Designing an antibody Fv against TusC

How can a binder grip a surface where charged side chains, hydrophobic patches and exposed backbone lie side by side? It must cover the nonpolar parts while replacing the hydrogen bonds that buried polar groups would otherwise make with water. This is the problem posed by a site on the sulfurtransferase complex subunit TusC from Rheinheimera. All structures and binding effects described here are computed, and none has been measured.

Target sequence: MRRAVIIQQHSAWSSSAAREAQDLALALAAAEHQVTLLYRGASVTQLLPLAQPLILKDFTVTQKLFALYDIEQVAVCQQAMAEFQLSANRLRLTVDVLDEPAQRALLDLADFVVVI

Starting Fv: VH: QVQLVESGGGLVKPGGSLRLSCAASGFTFSSKPMTWIRQAPGQGLEWVSYINSVGIFIYYADSVKGRFTISRDNAKNSLFLQMNSLRVEDTAVYYCARARIFRGADVWGQGTTVTVSS VL: DIQMTQSPSSLSASVGDRVTITCRASQSIFEALNWYQQKPGKAPKLLIYAADILQSGVPSRFSGSGSGTDFTLTISSLQPEDFATYYCQQHRTYPLWTFGQGTRLEIK

Folding the sequences together gives this model.
Amino acid sequence: MRRAVIIQQHSAWSSSAAREAQDLALALAAAEHQVTLLYRGASVTQLLPLAQPLILKDFTVTQKLFALYDIEQVAVCQQAMAEFQLSANRLRLTVDVLDEPAQRALLDLADFVVVI
Amino acid sequence: QVQLVESGGGLVKPGGSLRLSCAASGFTFSSKPMTWIRQAPGQGLEWVSYINSVGIFIYYADSVKGRFTISRDNAKNSLFLQMNSLRVEDTAVYYCARARIFRGADVWGQGTTVTVSS
Amino acid sequence: DIQMTQSPSSLSASVGDRVTITCRASQSIFEALNWYQQKPGKAPKLLIYAADILQSGVPSRFSGSGSGTDFTLTISSLQPEDFATYYCQQHRTYPLWTFGQGTRLEIK
């Protein structure tokens, strides 16, 4: 069992990377790794409610899969939230909003990091 | 067999201190967040504190901030709650629980009783 | 803070009855809701997480439903061991969890 952090950086509109990151996260969790997702940059928009269904995936299914696969943590970059004028209560998923020092601490304790 | 065992409860006067311990077994303790939840006599459940698997994300209920400190020792599979400046309203059964961000508290100990009275 | 209101606060039912307990959140929590069972003198036990996913080892007569602000726990056919207090709990405002006040289910 290893601590993995998967960093996402692309918006929902460039969905190939977002889906690949989610699939990797679930595959690592199924292999019993401790998985954290860290959303940076435009990727925080992936977590918005499905108010525009043609733009966002059915994240409710993804959230339930995260529960079933026992994903450890979902974290979002504080700077990215500010840039997109978002607060945690507007997101569909329970998240930790991390400033840069907290993100660094998270990454320093990871056994491996994947950027997608 | 997953198990959590609390200890350290007792009778203490207001303003006093107690340290609760929770011994974990049957799972990889260092990979799981932990939480304390309490229940006053005849009352519902109240979340007290949370600590992530490595001990860098720590949170408290407003009612205990500044008085209680959660900590963990992953080498000894142990969770702790240091309770200072105790008040009568802190009287409760204190449960240690394994926490999951998407699953809540999936394993609970049997609880340890803290009584604060003059 | 998100407040969780359970209804009813107590109810009486007979073995074999179908029972429904509701939980309302003061704002949307999507599916971030758990249900717990607590018997007198015992620790709570997780029944349902993510609104409708049954915890391992929980009998299939228990089910959950709902999304947003309104959630329901259903017991399809009560058994003697089901008489207990039931709590809902939101986990949308991680890590500050909020429990409902509890619903006491008693034998009629």
């Amino acid at each position: 069992m290893r601590r993995a952090v998967i960093i996402q950086q692309h918006s929902a509109w460039s969905s190939s990377a977002a889906r690949e990151a989610q699939d990797l996260a679930l595959a690592l969790a199924a292999a019993e790794h401790q998985v954290t997702l860290l959303y940076r940059g435009a990727s925080v928009t992936q977590l918005l409610p499905l108010a525009q269904p043609l733009i966002l995936k059915d994240f409710t299914v993804t959230q339930k899969l995260f529960a079933l696969y026992d994903i450890e943590q979902v974290a979002v970059c504080q700077q990215a939230m500010a840039e997109f004028q978002l607060s945690a209560n507007r997101l569909r998923l329970t998240v930790d909003v991390l400033d840069e020092p907290a993100q660094r601490a998270l990454l320093d304790l990871a056994d491996f990091v994947v950027v997608i | 067999q997953v198990q959590l065992v609390e200890s350290g409860g007792g009778l203490v006067k207001p303003g006093g201190s107690l340290r609760l311990s929770c011994a974990a077994s049957g799972f990889t303790f260092s990979s799981k967040p932990m939480t304390w939840i309490r229940q006053a006599p005849g009352q519902g459940l109240e979340w007290v504190s949370y600590i992530n698997s490595v001990g860098i994300f720590i949170y408290y209920a407003d009612s205990v901030k500044g008085r209680f400190t959660i900590s963990r020792d992953n080498a000894k599979n142990s969770l702790f709650l240091q309770m200072n400046s105790l008040r009568v309203e802190d009287t409760a059964v204190y449960y240690c629980a394994r926490a999951r961000i998407f699953r809540g508290a999936d394993v609970w100990g049997q609880g340890t009783t803290v009584t604060v009275s003059s | 803070d998100i407040q969780m209101t359970q209804s009813p606060s107590s109810l009486s039912a007979s073995v074999g009855d179908r029972v429904t307990i509701t939980c309302r959140a003061s704002q949307s929590i999507f599916e971030a809701l758990n249900w717990y069972q607590q018997k007198p003198g015992k620790a709570p036990k997780l029944l349902i997480y993510a609104a409708d996913i049954l915890q391992s080892g929980v009998p299939s007569r228990f089910s959950g439903s709902g999304s947003g602000t309104d959630f329901t726990l259903t017991i399809s056919s009560l058994q003697p061991e089901d008489f207990a207090t039931y709590y809902c709990q939101q986990h949308r405002t991680y890590p500050l969890w909020t429990f409902g006040q509890g619903t006491r289910l008693e034998i009629k």

Numbering runs sequentially along each chain and follows no antibody scheme. Binder residues are marked VH or VL, and unmarked residues belong to the target. Each variant is built on the incumbent, the best design so far, and compared with it.

Can I order VL R92K without worrying about losing binding?

Prediction: Yes, binding is expected to improve, and this variant becomes the incumbent. In CDR-L3, VL Arg92 hydrogen-bonds to the backbone of Ala88, Asn89 and Leu91. Lysine keeps the bonds to Ala88 and Leu91 but trades Asn89 for Leu93, which it also rests against. Its compact charged tip may fit this arrangement of carbonyls better than arginine's broad guanidinium group.

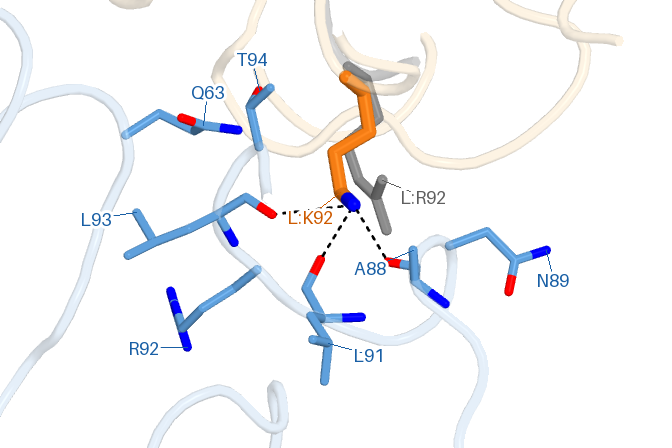
VL R92K is shown with the old side chain in gray, the new one in orange, and target residues including Ala88, Asn89, Leu91 and Leu93 in blue. These views use one predicted model apiece and draw its polar contacts as dashes; the text counts only contacts that most of the models share.

Does the variant with VH S31R, Y59F and I101T plus VL A50S lose or gain affinity relative to the incumbent?

Prediction: It loses modelled affinity and is set aside. Without its hydroxyl, VH Phe59 cannot hydrogen-bond to Asp96, and VH Thr101 exchanges packing against Thr94 for a bond to the Glu72 backbone. VH Arg31 adds contact with Met1 and Gln34 but brings a positive charge near Arg3, while VL Ser50 bonds to Lys64 through its backbone. Repulsion and the lost contacts may outweigh these gains.

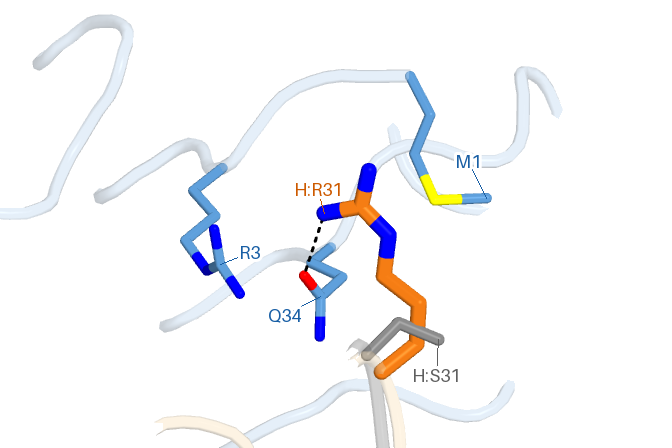
VH S31R is shown with target Met1, Arg3 and Gln34.

Is the combination of VH K32N, R100Y, F102V and R103I harmful or helpful?

Prediction: Very harmful, apparently, so the incumbent stays. In CDR-H3, VH Arg100 gives up its salt bridge to Asp70, and VH Arg103 its bonds to the Ala67 and Leu68 backbone. The ring of VH Phe102 disappears from among Phe66, Ile71 and Val74, while VH Asn32 finds no lasting partner. The Fv settles into a different pose, suggesting that CDR-H3 anchors the original one.

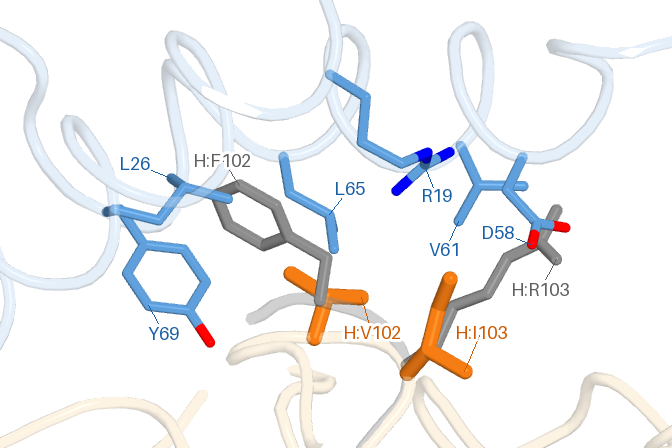
VH F102V and R103I are shown with the old binder laid onto the new pose, near target Asp58, Leu65 and Tyr69.

Is the variant with VH S30D and Y59W plus VL A32L and K92R better, worse or the same as the incumbent?

Prediction: Far worse in computed binding, and it is dropped. The restored VL Arg92 bonds only to the Asn89 backbone, and VH Trp59 loses the link to Asp96. VH Asp30 and VL Leu32 keep their predecessors' contacts with Arg3 and Gln63, respectively. The earlier single mutation suggests that undoing the lysine contributes, although it need not explain the whole drop.

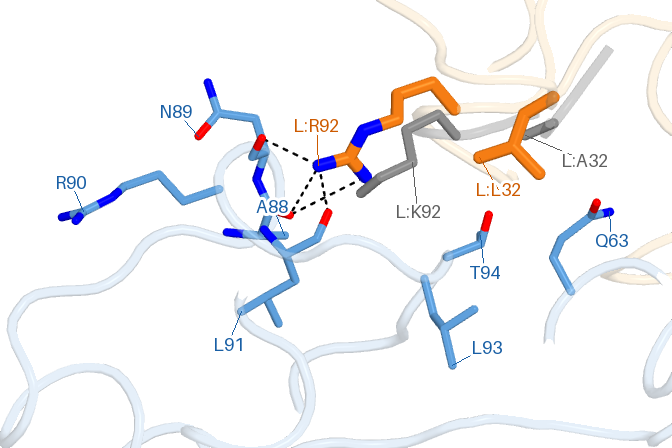
VL K92R and A32L are shown with target Gln63, Ala88, Asn89, Leu91 and Leu93.

Can I order VH S53W with R100H and expect to keep binding?

Prediction: No, binding likely drops, and neither mutation is kept. In CDR-H2, tryptophan replaces the hydrogen bonds from VH Ser53 to Arg3 and Glu72 with packing against Gln34 and Gln73. Nearby, VH Ile56 loses Ala105 and Leu109, perhaps because the bulky ring displaces the loop. VH His100 bonds to Asp70 and the Ile71 backbone but forms no salt bridge.

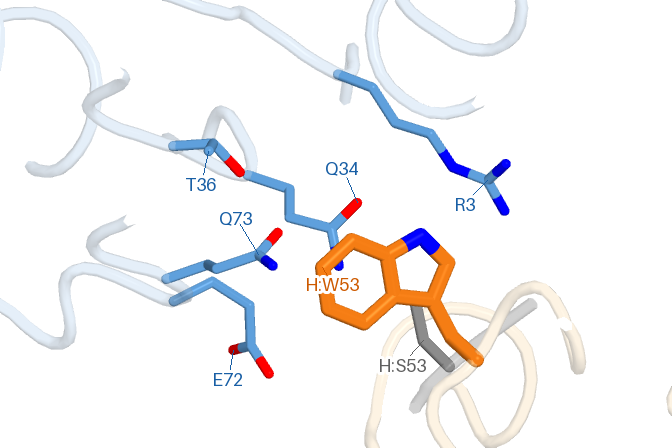
VH S53W is shown with target Arg3, Gln34, Glu72 and Gln73.

Could you tell me whether VH R103Y with VL A50N loses or gains affinity?

Prediction: It loses a great deal of predicted affinity, leaving the incumbent in place. VH Tyr103 still lies against Ala67 but lacks arginine's bonds to the Ala67 and Leu68 backbone and its contact with Asp70. Carbonyls at the end of a helix generally welcome a positive charge, which may be why arginine suits this spot. VL Asn50 also loses the contact that alanine makes with Lys64, so the cost may be shared.

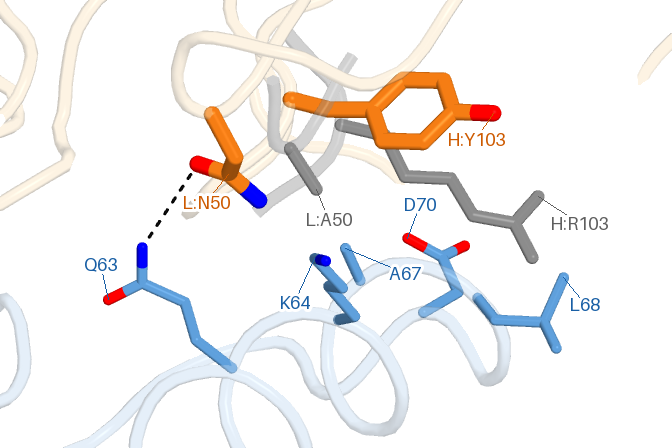
VH R103Y and VL A50N are shown with target Lys64, Ala67, Leu68 and Asp70.

Is VH F102Y together with VL A32H, T93L and Y94S harmful or helpful?

Prediction: Helpful, apparently, and all four mutations pass into the new incumbent. VH Tyr102 keeps a ring against Phe66 and Val74 while adding a bond to the Thr94 backbone. In CDR-L1, VL His32 reaches further than alanine, touching Leu93 and bonding to Thr94 and the Arg92 backbone. VL Leu93 gains contact with Ala88 and Asn89, while VL Ser94 keeps Thr94 but lets go of Asp96. A fuller grip around the target's Thr94 loop plausibly explains the gain, though no single mutation can claim it.

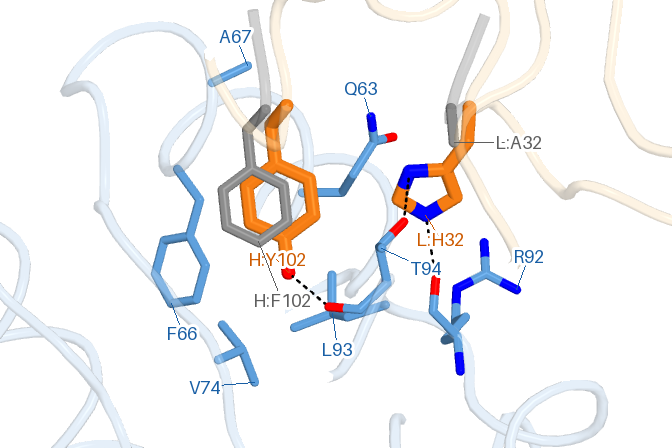
VH F102Y and VL A32H are shown with target Gln63, Phe66, Val74, Arg92 and Thr94.

Does VH S31T with VL F30N, D52E and S94I bind better, worse or the same?

Prediction: Worse, as modelled, so the incumbent stands. VL Phe30 covers Pro49, Leu91 and Arg92, whereas asparagine retains only Arg92. VL Glu52 loses aspartate's salt bridge to Lys64 despite having the same charge, a hint that reach matters too. VL Ile94 merely grazes Val95 and Asp96, and the added contacts of VH Thr31 with Met1 and Gln34 seem not to compensate.

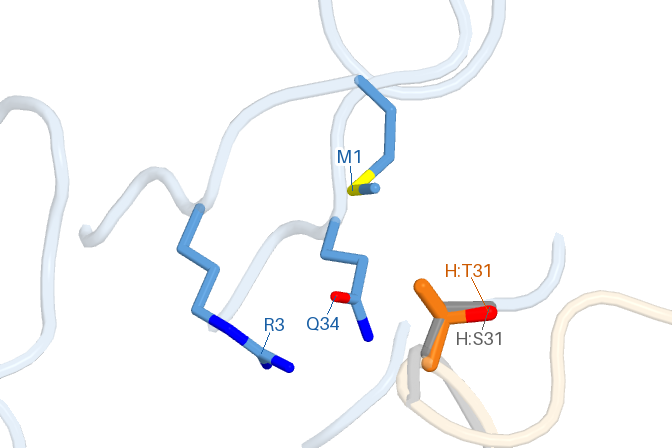
VH S31T is shown with target Met1, Arg3 and Gln34.

Can I make VH F57V and VL L96S without sacrificing binding?

Prediction: Yes, binding is expected to hold about steady, though the incumbent is retained. VH Phe57 lies against Gln73, Leu98 and Leu106, while valine touches Asp96 instead and VH Ile56 picks up Ala102. VL position 96 has no stable target contact either way. The ring therefore seems dispensable in this setting, despite its packing.

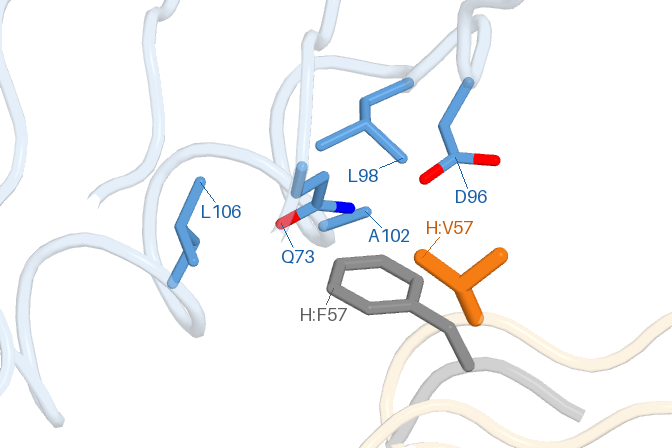
VH F57V is shown with target Gln73, Asp96, Leu98 and Leu106.

Does VL Q27F with S94T lose or gain affinity relative to the incumbent?

Prediction: Neither a clear gain nor a loss is computed, and the pair is not adopted. VL Gln27 only brushes Asn89, and phenylalanine finds no partner there. VL Thr94 loses serine's contact with target Thr94, and VL His32 loses its bond to that residue. These particular contacts appear to contribute little.

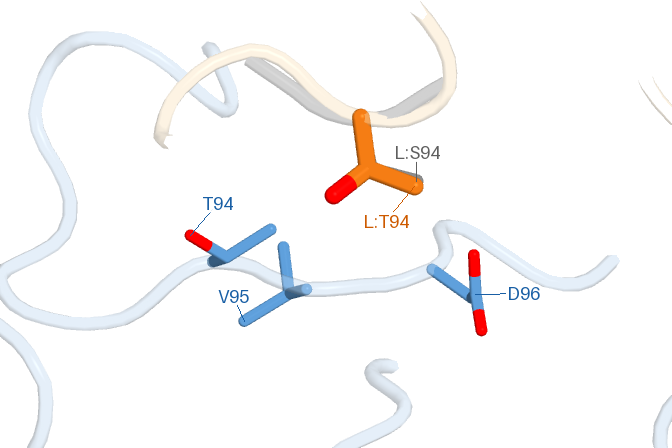
VL S94T is shown with target Thr94, Val95 and Asp96.

Is the set VH S31G, V54I and I56M plus VL S94P harmful or helpful?

Prediction: Neither, apparently, so nothing is carried forward. VH Gly31 bonds to Gln34 through its backbone, and VH Ile54 meets Arg3 and Leu109 just as valine does. VH Met56 shifts along the helix, keeping Ala105 and exchanging Leu109 for Ala102 and Leu106, while VL Pro94 loses touch with the target. This helical patch seems to accept more than one hydrophobic shape.

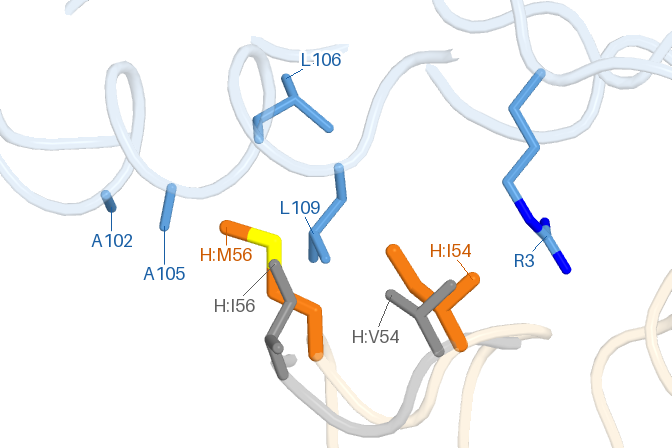
VH I56M and V54I are shown with target Arg3, Ala102, Ala105, Leu106 and Leu109.

Is VH I101L with VL I53T better, worse or the same as the incumbent?

Prediction: Better in predicted binding, and it becomes the incumbent. VH Leu101 nestles against Ile71, Glu72 and Gln73 instead of Thr94, and neighbouring VH Tyr102 gains Gln63 and Leu93 while releasing Ala67. In CDR-L2, VL Thr53 gives up Leu68 and only skims Lys64. Moving the branch point at VH 101 may seat CDR-H3 better, but the two mutations are not tested separately.

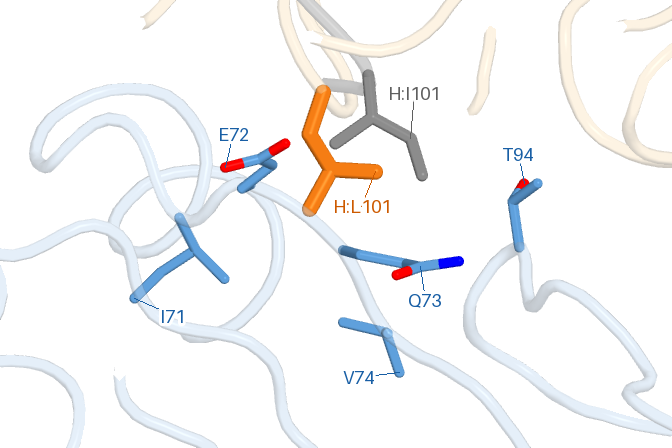
VH I101L is shown with target Ile71, Glu72, Gln73 and Thr94.

Can I order VH S53M and Y59W plus VL K92R and S94A without risking binding?

Prediction: No, binding is expected to fall sharply, and the variant is discarded. VH Met53 touches Gln34 and Glu72 but loses serine's hydrogen bond to the latter. VL Ala94 cannot make the bond to Asp96 that serine forms in this incumbent, and VH Trp59 loses an already faint contact there. VL Arg92 actually adds contact with Asn89, yet arginine is the poorer choice when compared alone. The contacts only partly explain so large a fall.

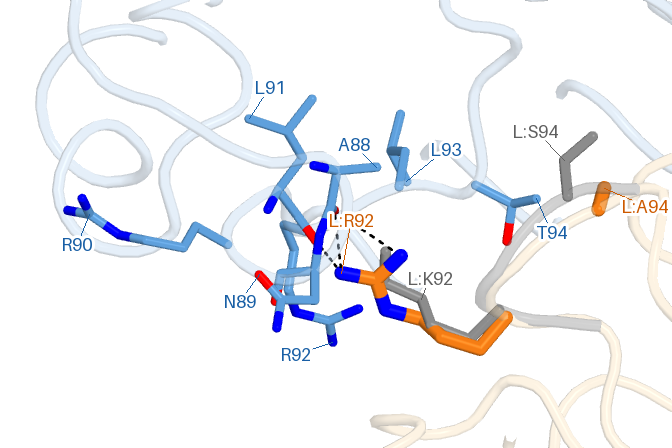
VL K92R and S94A are shown with target Ala88, Asn89, Leu91 and Thr94.

Would VH R100P, L101M and Y102H with VL T53E lose or gain affinity?

Prediction: It loses modelled affinity by a wide margin and is not kept. VH Pro100 abandons the Asp70 salt bridge and may also constrain the loop. VH His102 stays beside Phe66 and Val74 but lacks tyrosine's bond to the Thr94 backbone, and VH Met101 shifts toward Thr94 and Val95. A new salt bridge from VL Glu53 to Lys64 does not rescue the combination.

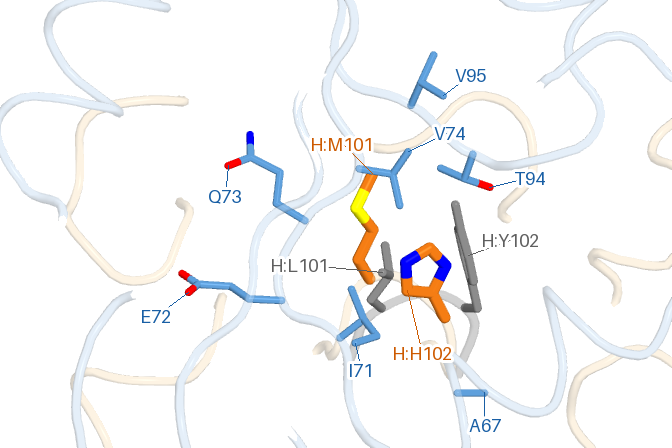
VH Y102H and L101M are shown with target Ile71, Gln73, Val74, Thr94 and Val95.

The best design overall carries VH I101L and F102Y with VL A32H, I53T, R92K, T93L and Y94S. It is predicted to bind far better than the starting Fv, and its interface is modelled with confidence.

Final Fv: VH: QVQLVESGGGLVKPGGSLRLSCAASGFTFSSKPMTWIRQAPGQGLEWVSYINSVGIFIYYADSVKGRFTISRDNAKNSLFLQMNSLRVEDTAVYYCARARLYRGADVWGQGTTVTVSS VL: DIQMTQSPSSLSASVGDRVTITCRASQSIFEHLNWYQQKPGKAPKLLIYAADTLQSGVPSRFSGSGSGTDFTLTISSLQPEDFATYYCQQHKLSPLWTFGQGTRLEIK

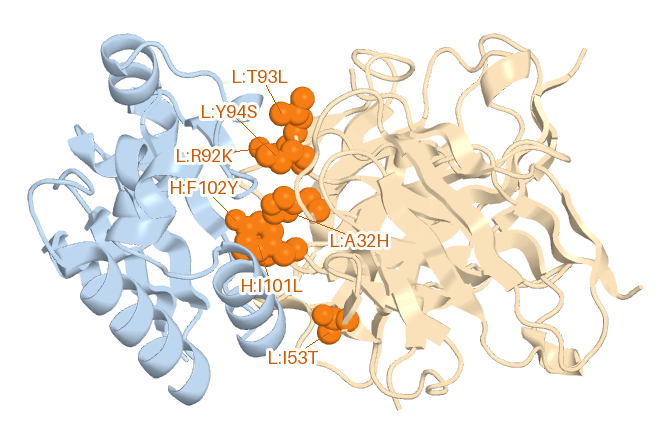
The whole final complex is shown with the target in pale blue, the binder in pale orange, and side chains that differ from the start as orange spheres.

The predictions favor a CDR-H3 that combines positive charge with a hydrophobic core. It has arginine at VH 100 for Asp70, leucine at VH 101 against Ile71 to Gln73, tyrosine at VH 102 to pack and reach the Thr94 backbone, and arginine at VH 103 for the backbone around Ala67. They also favor hydrogen bonds to the stretch from Ala88 to Thr94, supplied by VL Lys92 and VL His32. VL Phe30 and VL Leu93 add nonpolar cover, and VL Asp52 pairs with Lys64. Only the preference for lysine at VL 92 rests on an isolated mutation, and the rest is inferred from combinations.

VH 54, 56 and 57 appear to tolerate other hydrophobic side chains, and VL 27 and 94 also allow some variation. The predictions disfavor arginine at VL 92, along with combinations that remove either of those CDR-H3 arginines, shrink VH 102, enlarge VH Ser53 or replace VH Tyr59. A positive charge at VH 31, beside the target's Arg3, also looks worth avoiding.